# Designing a minibinder for a Clostridium thermarum DUF1919 protein

This site on the DUF1919 domain-containing protein of Clostridium thermarum asks one binder to satisfy several kinds of chemistry. Aliphatic side chains form a greasy patch, tyrosines and tryptophans present rings with polar edges, and a stretch rich in lysine and arginine carries positive charge. The starting binder spans them with 91 residues in four helices. All structures and binding changes here are computed, not measured.

Target sequence: MMEEDRKKVLLNKDFTLISDDYWGGYIYKKFDLKYNSPFIWLIINPKDYLKLLKNLKFYLLENELVFLRIEELGFPIAVLGDILIYFKGYKSAEEADEKWRRRLKRINWDNLFVKMTVNDESEAAEFEKLEYKRKIAIRNNQAELDVVRWLNAG

Starting binder: DDEDEELMYKLASLLSKLKRSSSSNSSEVKKMRKEAKKIVKELVRRRLARDSEVLVRQVQELEEFRKSSGADEEFDRREEEEEEEEERRRQ

Predicted complex (target, then binder):
């Protein structure tokens, strides 16, 4: 009992998870944690995400979201520098902007974990070359990921 | 992919020009806004055409999880309250 409970107990709770899709929000909410990342309930395509990850502090600290109001989309969309961010989990641009700004301040730069959904071997190879110590590429049909072990190992 | 990059460059240029514009209601500003929206709609259309069924289903499943496990507003409100309490303690 205690050994199994210990293996499943999340010890690292102050991480910042950089994520290209809903997986990031899912992890925080699953463990009932504050959203210590601006990458929550949004989507970024692989090319833009890799560009973002290559210069993360530049995109986050030296750029501001510019929202484009397009009623037929049903969700806010914004440009950050030269990348496109789909705020699909948000009711309005105002909500998305407020939460992005507030969560951006919560980034723990010393405790980053980076996740990317990969469907292309070229994308996976490019992601693996990035100099993040704690990163994981998730393929759509991966059956099991021990996320607690991954987060505790960092 | 090359077309997506060209569209993004055009979009960034338009947004830079819009940021520098002093008139929000001029005919030129309205044209630039229309063009920017047109570019974004095309980028979205191109992305949707490339999305796999598996990816679409995963997003739908996680969206249901987001709604069913409580509102994001509750998480944010709780966090805002905790931040205010921490600030008061730091006096």
């Amino acid at each position: 009992m205690m050994e199994e409970d210990r293996k499943k107990v999340l010890l690292n709770k102050d991480f910042t998870l950089i994520s290209d899709d809903y997986w990031g929000g899912y992890i925080y909410k699953k463990f009932d944690l504050k959203y210590n990342s601006p990458f929550i309930w949004l989507i970024i395509n692989p090319k833009d995400y890799l560009k973002l990850l290559k210069n993360l502090k530049f995109y986050l600290l030296e750029n501001e979201l510019v929202f484009l109001r397009i009623e037929e989309l049903g969700f806010p969309i914004a440009v950050l520098g030269d990348i496109l961010i789909y705020f699909k989990g948000y009711k309005s641009a105002e909500e998305a902007d407020e939460k992005w700004r507030r969560r951006l301040k919560r980034i723990n730069w010393d405790n980053l974990f980076v996740k990317m959904t990969v469907n292309d071997e070229s994308e996976a190879a490019e992601f693996e070359k990035l100099e993040y110590k704690r990163k994981i590429a998730i393929r759509n049909n991966q059956a099991e990921l021990d996320v607690v072990r991954w987060l505790n190992a960092g | 992919d090359d077309e997506d990059e060209e569209l993004m460059y055009k979009l960034a240029s338009l947004l830079s020009k819009l940021k520098r514009s002093s008139s929000s209601n001029s005919s030129e500003v309205k044209k630039m806004r229309k063009e920017a929206k047109k570019i974004v709609k095309e980028l979205v259309r191109r992305r949707l055409a490339r999305d796999s069924e598996v990816l679409v289903r995963q997003v739908q499943e996680l969206e249901e999880f987001r709604k069913s496990s409580g509102a994001d507003e509750e998480f944010d409100r709780r966090e805002e309250e905790e931040e205010e309490e921490e600030e008061r303690r730091r006096q």

Each variant is compared with its parent, the best design so far. Target residues are labelled as such, and all others are the binder's.

1. All told, the M8R, S52F and E82G variant is predicted to bind far more weakly. M8 in helix 1 rests against target D82 and I83, while S52 and E82 only graze the surface. Arginine may be costly to bury there despite the nearby acid, but the variant has no reliable pose to test that idea.

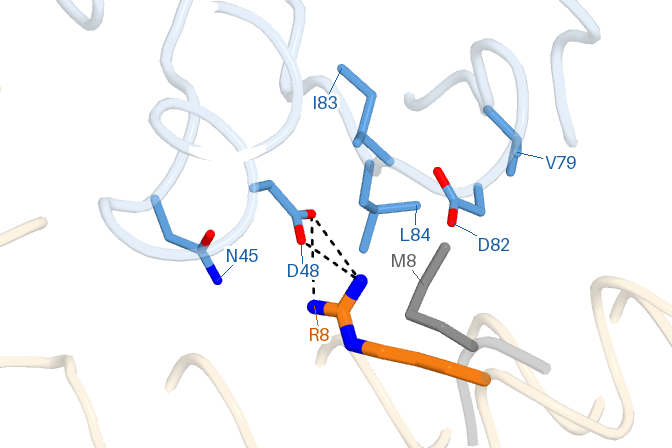
M8R near target V79, D82, I83 and L84, with the old side chain gray, the new one orange and the target blue. In every panel, a dashed line is a polar contact in that particular model; the text follows the consensus of the predictions, so the two can differ.

2. The predicted binding outcome for R47H and F65Q, against the parent, is a large loss. R47 in helix 2 lies on target Y86, and F65 in helix 3 covers target Y26, K29 and K30. Both contacts are altered at once and no convincing complex emerges, so neither substitution can be singled out.

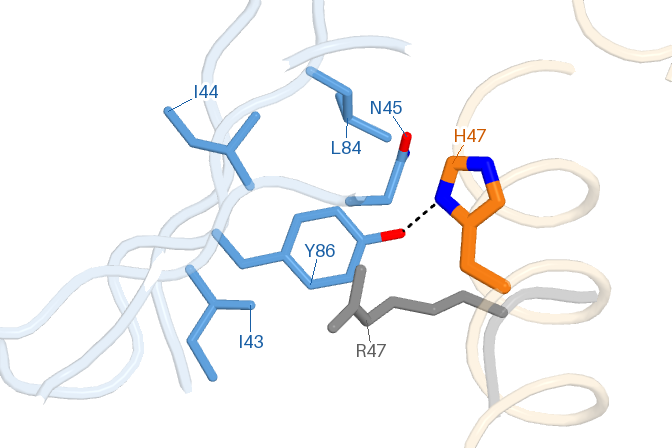
R47H beside target N45, L84 and Y86.

3. For E5Y, K41M and D72F, predicted binding is much lower. The original residues form salt bridges with target K47, E72 and K29, respectively. Neutral replacements cannot keep these pairs, which may be why the binder finds no settled position.

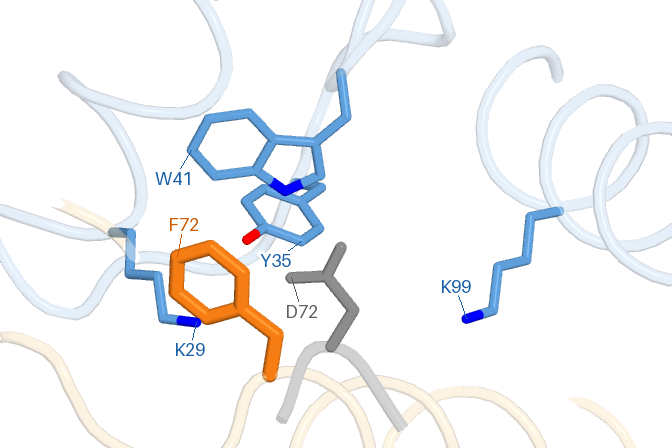
D72F with target K29, Y35, W41 and K99.

4. Overall, the K41L, R47Q and L55Y variant is predicted to bind far more strongly, and it becomes the parent. L41 keeps contact with target I70 and adds target L73, while K37 takes over the salt bridge to target E72. Q47 trades packing on target Y86 for a hydrogen bond to target N45. In helix 3, Y55 lies against target T117, where leucine only brushed target N140. Each side chain plausibly suits its surroundings better, but the gain belongs to the set.

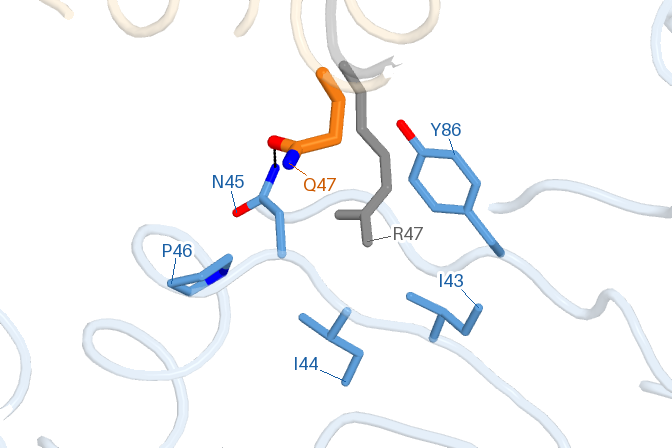
R47Q among target I43, N45, P46 and Y86.

5. Relative to this parent, the computed binding outcome for F65Q, R77P and E83D is a large loss. The F65 ring goes, proline enters helix 4 at a position without steady contact, and the acid paired with target R106 is shortened. With no dependable pose, their effects cannot be separated.

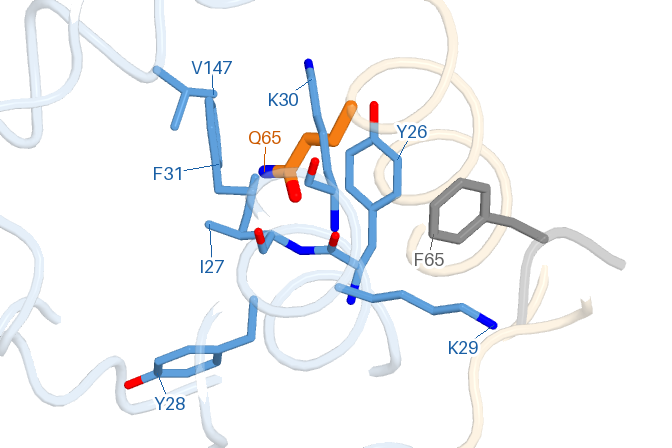
F65Q near target Y26, K29, K30 and F31.

6. For K37I, V54Y and F65Q, modelled binding is far lower. Besides losing the F65 ring, the binder gives up the charge that pairs K37 with target E72 and adds bulk where V54 meets target N140. Its placement is too uncertain to show which matters.

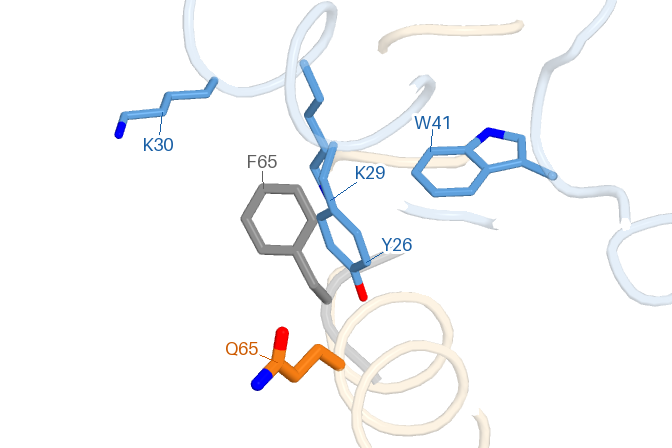
F65Q with target Y26, K29, K30 and W41.

7. Taken together, F65Q and E74L are predicted to make binding much weaker. Q65 still touches target Y26 but leaves target K29 and K30, and R66 picks up target Y22. Position 74 has no steady contact before or after. Thinner packing might contribute in this setting, but so might an indirect effect of E74L that the contacts do not reveal.

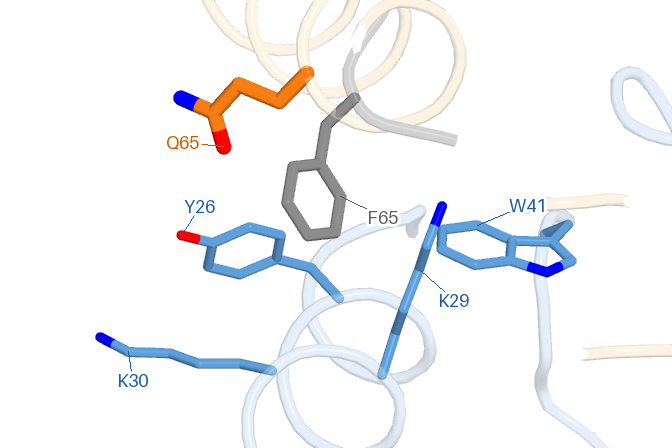
F65Q beside target Y26, K29 and K30.

8. The expected binding outcome for S22P, F65P and D72G is a heavy loss. S22 is a loop residue without steady contact. Proline may distort helix 3, while glycine may loosen helix 4 and cannot keep the salt bridge to target K29. No trustworthy pose is available to confirm either effect.

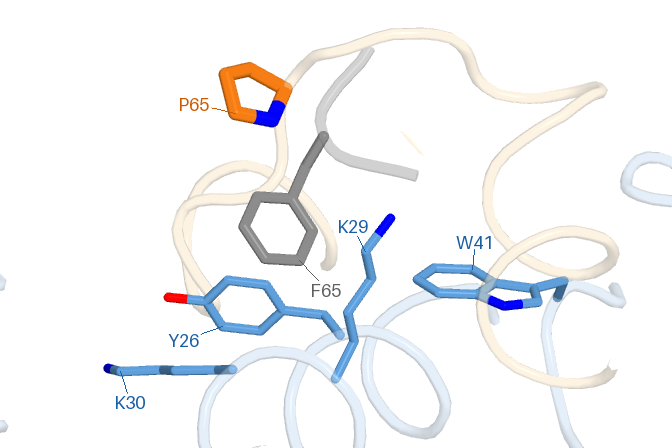
F65P near target Y26, K29, K30 and W41.

9. For K37I, F75D and R77P, predicted binding is about steady, and the parent stays. I37 keeps contact with target I70 but cannot pair with target E72. D75 remains against target Y35 and adds salt bridges to target R102, R103 and R106, while P77 meets target R102. Elsewhere, D72 and D76 lose their bridges to target K29 and K99. The new interactions seem to offset those given up.

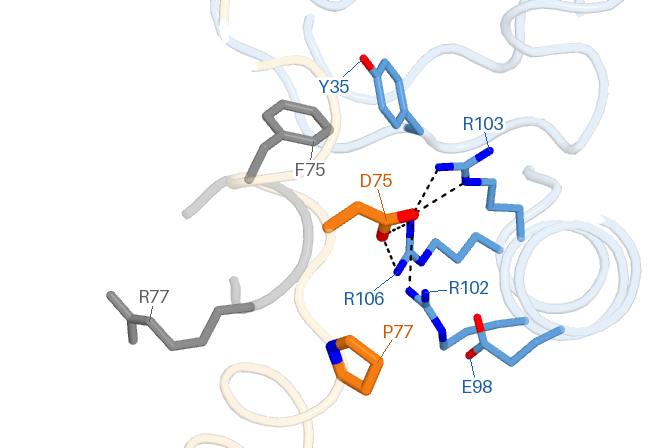
F75D and R77P with target Y35, R102, R103 and R106.

10. All told, the F65Q and R66Y variant is predicted to bind more strongly, and both substitutions are carried forward. Q65 again retains only target Y26. R66 lay on target W41 and G89, whereas Y66 packs against target Y22 and W41, and its backbone hydrogen bond moves from target K29 to target Y26. Q47 gains hydrogen bonds to target D48 and Y86, although V44 leaves target L73, and V54 and Q58 lose interactions with target N140. Since earlier variants containing F65Q fared badly, a ring at 66 may compensate for the one removed, but R66Y is not tested alone.

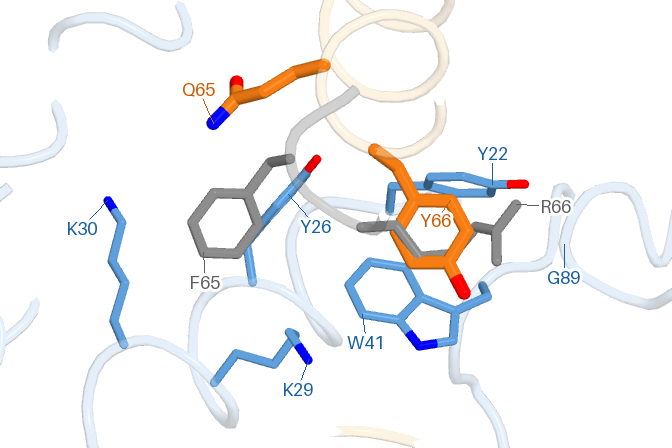
R66Y and F65Q among target Y22, Y26, K29 and W41.

11. Against the new parent, the predicted binding outcome for V54Y and E74L is a large loss. Neither position has a steady target contact in this parent, and the variant docks nowhere convincingly. The contacts do not explain the result.

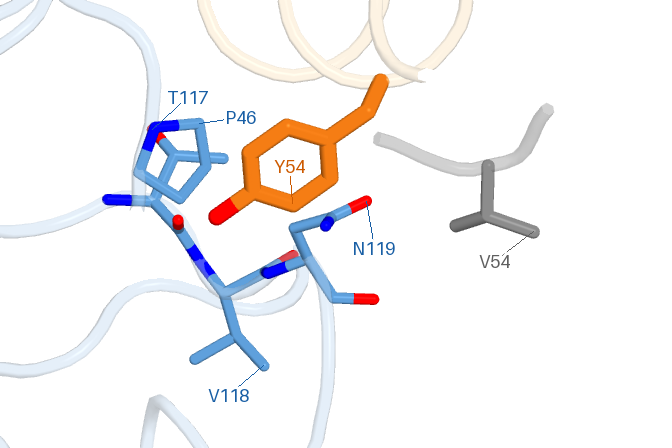
V54Y near target P46, T117, V118 and N119.

12. For Y55F and F75D, computed binding is much lower. Y55 sat against target P46, T117 and N119, but F55 meets target I43 instead, and backbone hydrogen bonds from S52 and Q58 to target N119 and N141 disappear. D75 keeps target Y35, leaves target D32 and pairs with target K29 rather than the arginines. F75D was tolerated in variant 9, which casts suspicion on the missing hydroxyl, though the parent and accompanying substitutions differ.

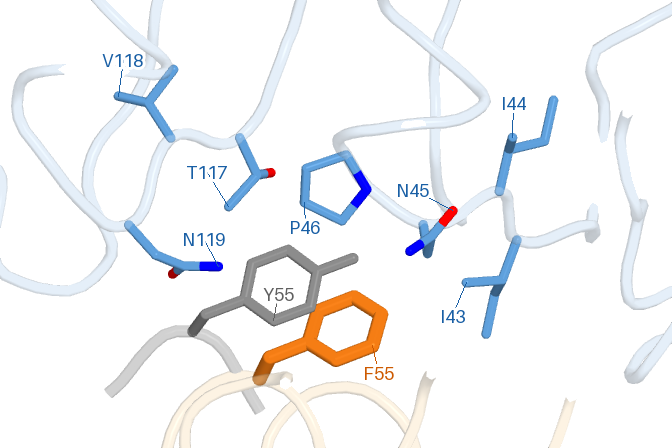
Y55F with target I43, P46, T117 and N119.

13. Overall, the V54Y, E61M and E74L variant is expected to bind far more weakly. It repeats variant 11 with an added change at E61, which only skims target N141. Methionine brings no rescue, and the unresolved pose offers no explanation.

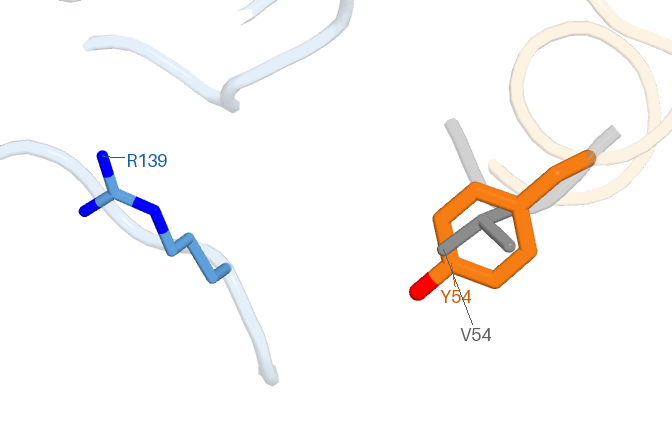
V54Y shown with target R139.

14. The modelled binding outcome for E61M and E63A is a large loss. E63 in helix 3 rests on target Y22 and pairs with target K88, and alanine has neither its reach nor its charge. That is a plausible cause, but the pose is uncertain and E61M may contribute.

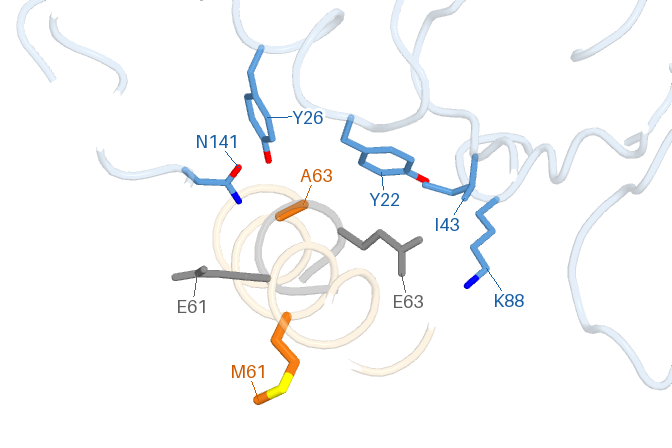
E63A and E61M near target Y22, K88 and N141.

15. For S52A and E83H, predicted binding is far lower. The loop residue S52 hydrogen-bonds to target N119 through both backbone and side chain, and E83 bridges target R102 and R106. Removing the hydroxyl and the negative charge could loosen two separate regions, though no reliable complex shows this.

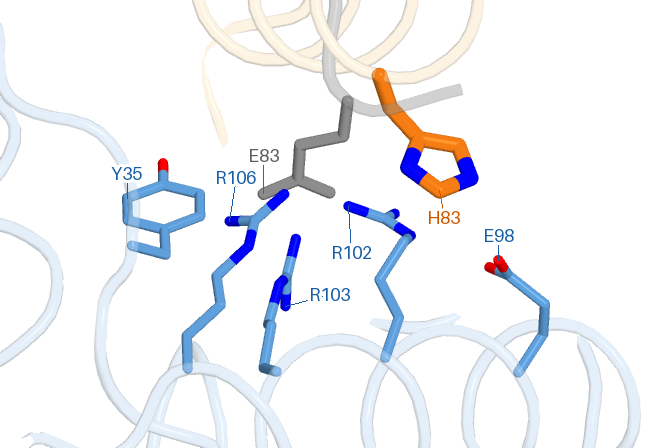
E83H beside target R102, R103 and R106.

16. Taken together, E63Y and R78Q are predicted to weaken binding greatly. They remove the charges paired with target K88 and D32, respectively, and the binder has no well-defined placement. This echoes variant 14 in suggesting a role for E63, without isolating it.

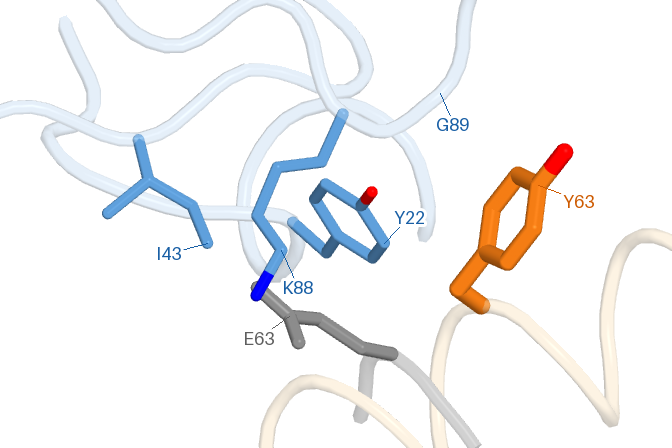
E63Y among target Y22, I43, K88 and G89.

The best design is variant 10, which carries K41L, R47Q, L55Y, F65Q and R66Y. It is predicted to bind far more strongly than the starting binder, with a confidently modelled interface.

Final binder: DDEDEELMYKLASLLSKLKRSSSSNSSEVKKMRKEAKKIVLELVRRQLARDSEVYVRQVQELEEQYKSSGADEEFDRREEEEEEEEERRRQ

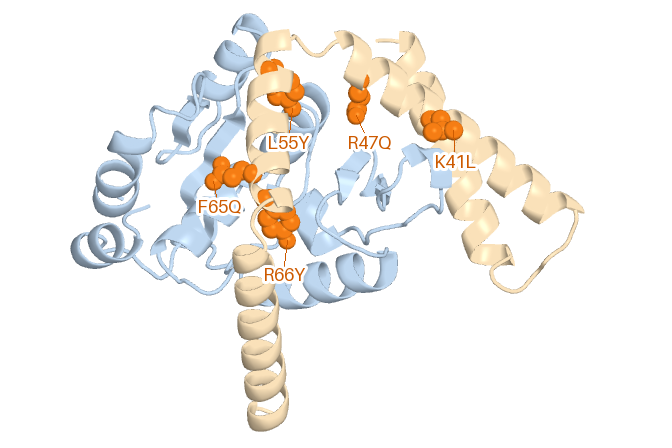
The final complex, with the target pale blue, the binder pale orange and side chains that differ from the start as orange spheres.

The predictions favor aliphatic side chains over the greasy patch, where M8, L15, V40, L41 and L43 cover target residues including L68, I70, L73, V79 and L84. Beside it, they favor neutral hydrogen-bonding groups: Q47 for target D48 and Y86, and S52 for target N119. Tyrosine appears to suit position 55, against target P46 and T117, and position 66, which joins L62 on the target's aromatic cluster. Complementary charges complete the interface, with K37, E63, D72 and R78 facing target E72, K88, K29 and D32, and E79 and E83 engaging the target's arginines.

The predictions generally disfavor removing those charge pairs without replacement, putting arginine at 8, or dropping the ring at 65 without supplying one at 66. V54Y, E61M and E74L also appear only in losing variants, for reasons the contacts leave open. Because every variant combines substitutions, these preferences remain inferences about individual positions.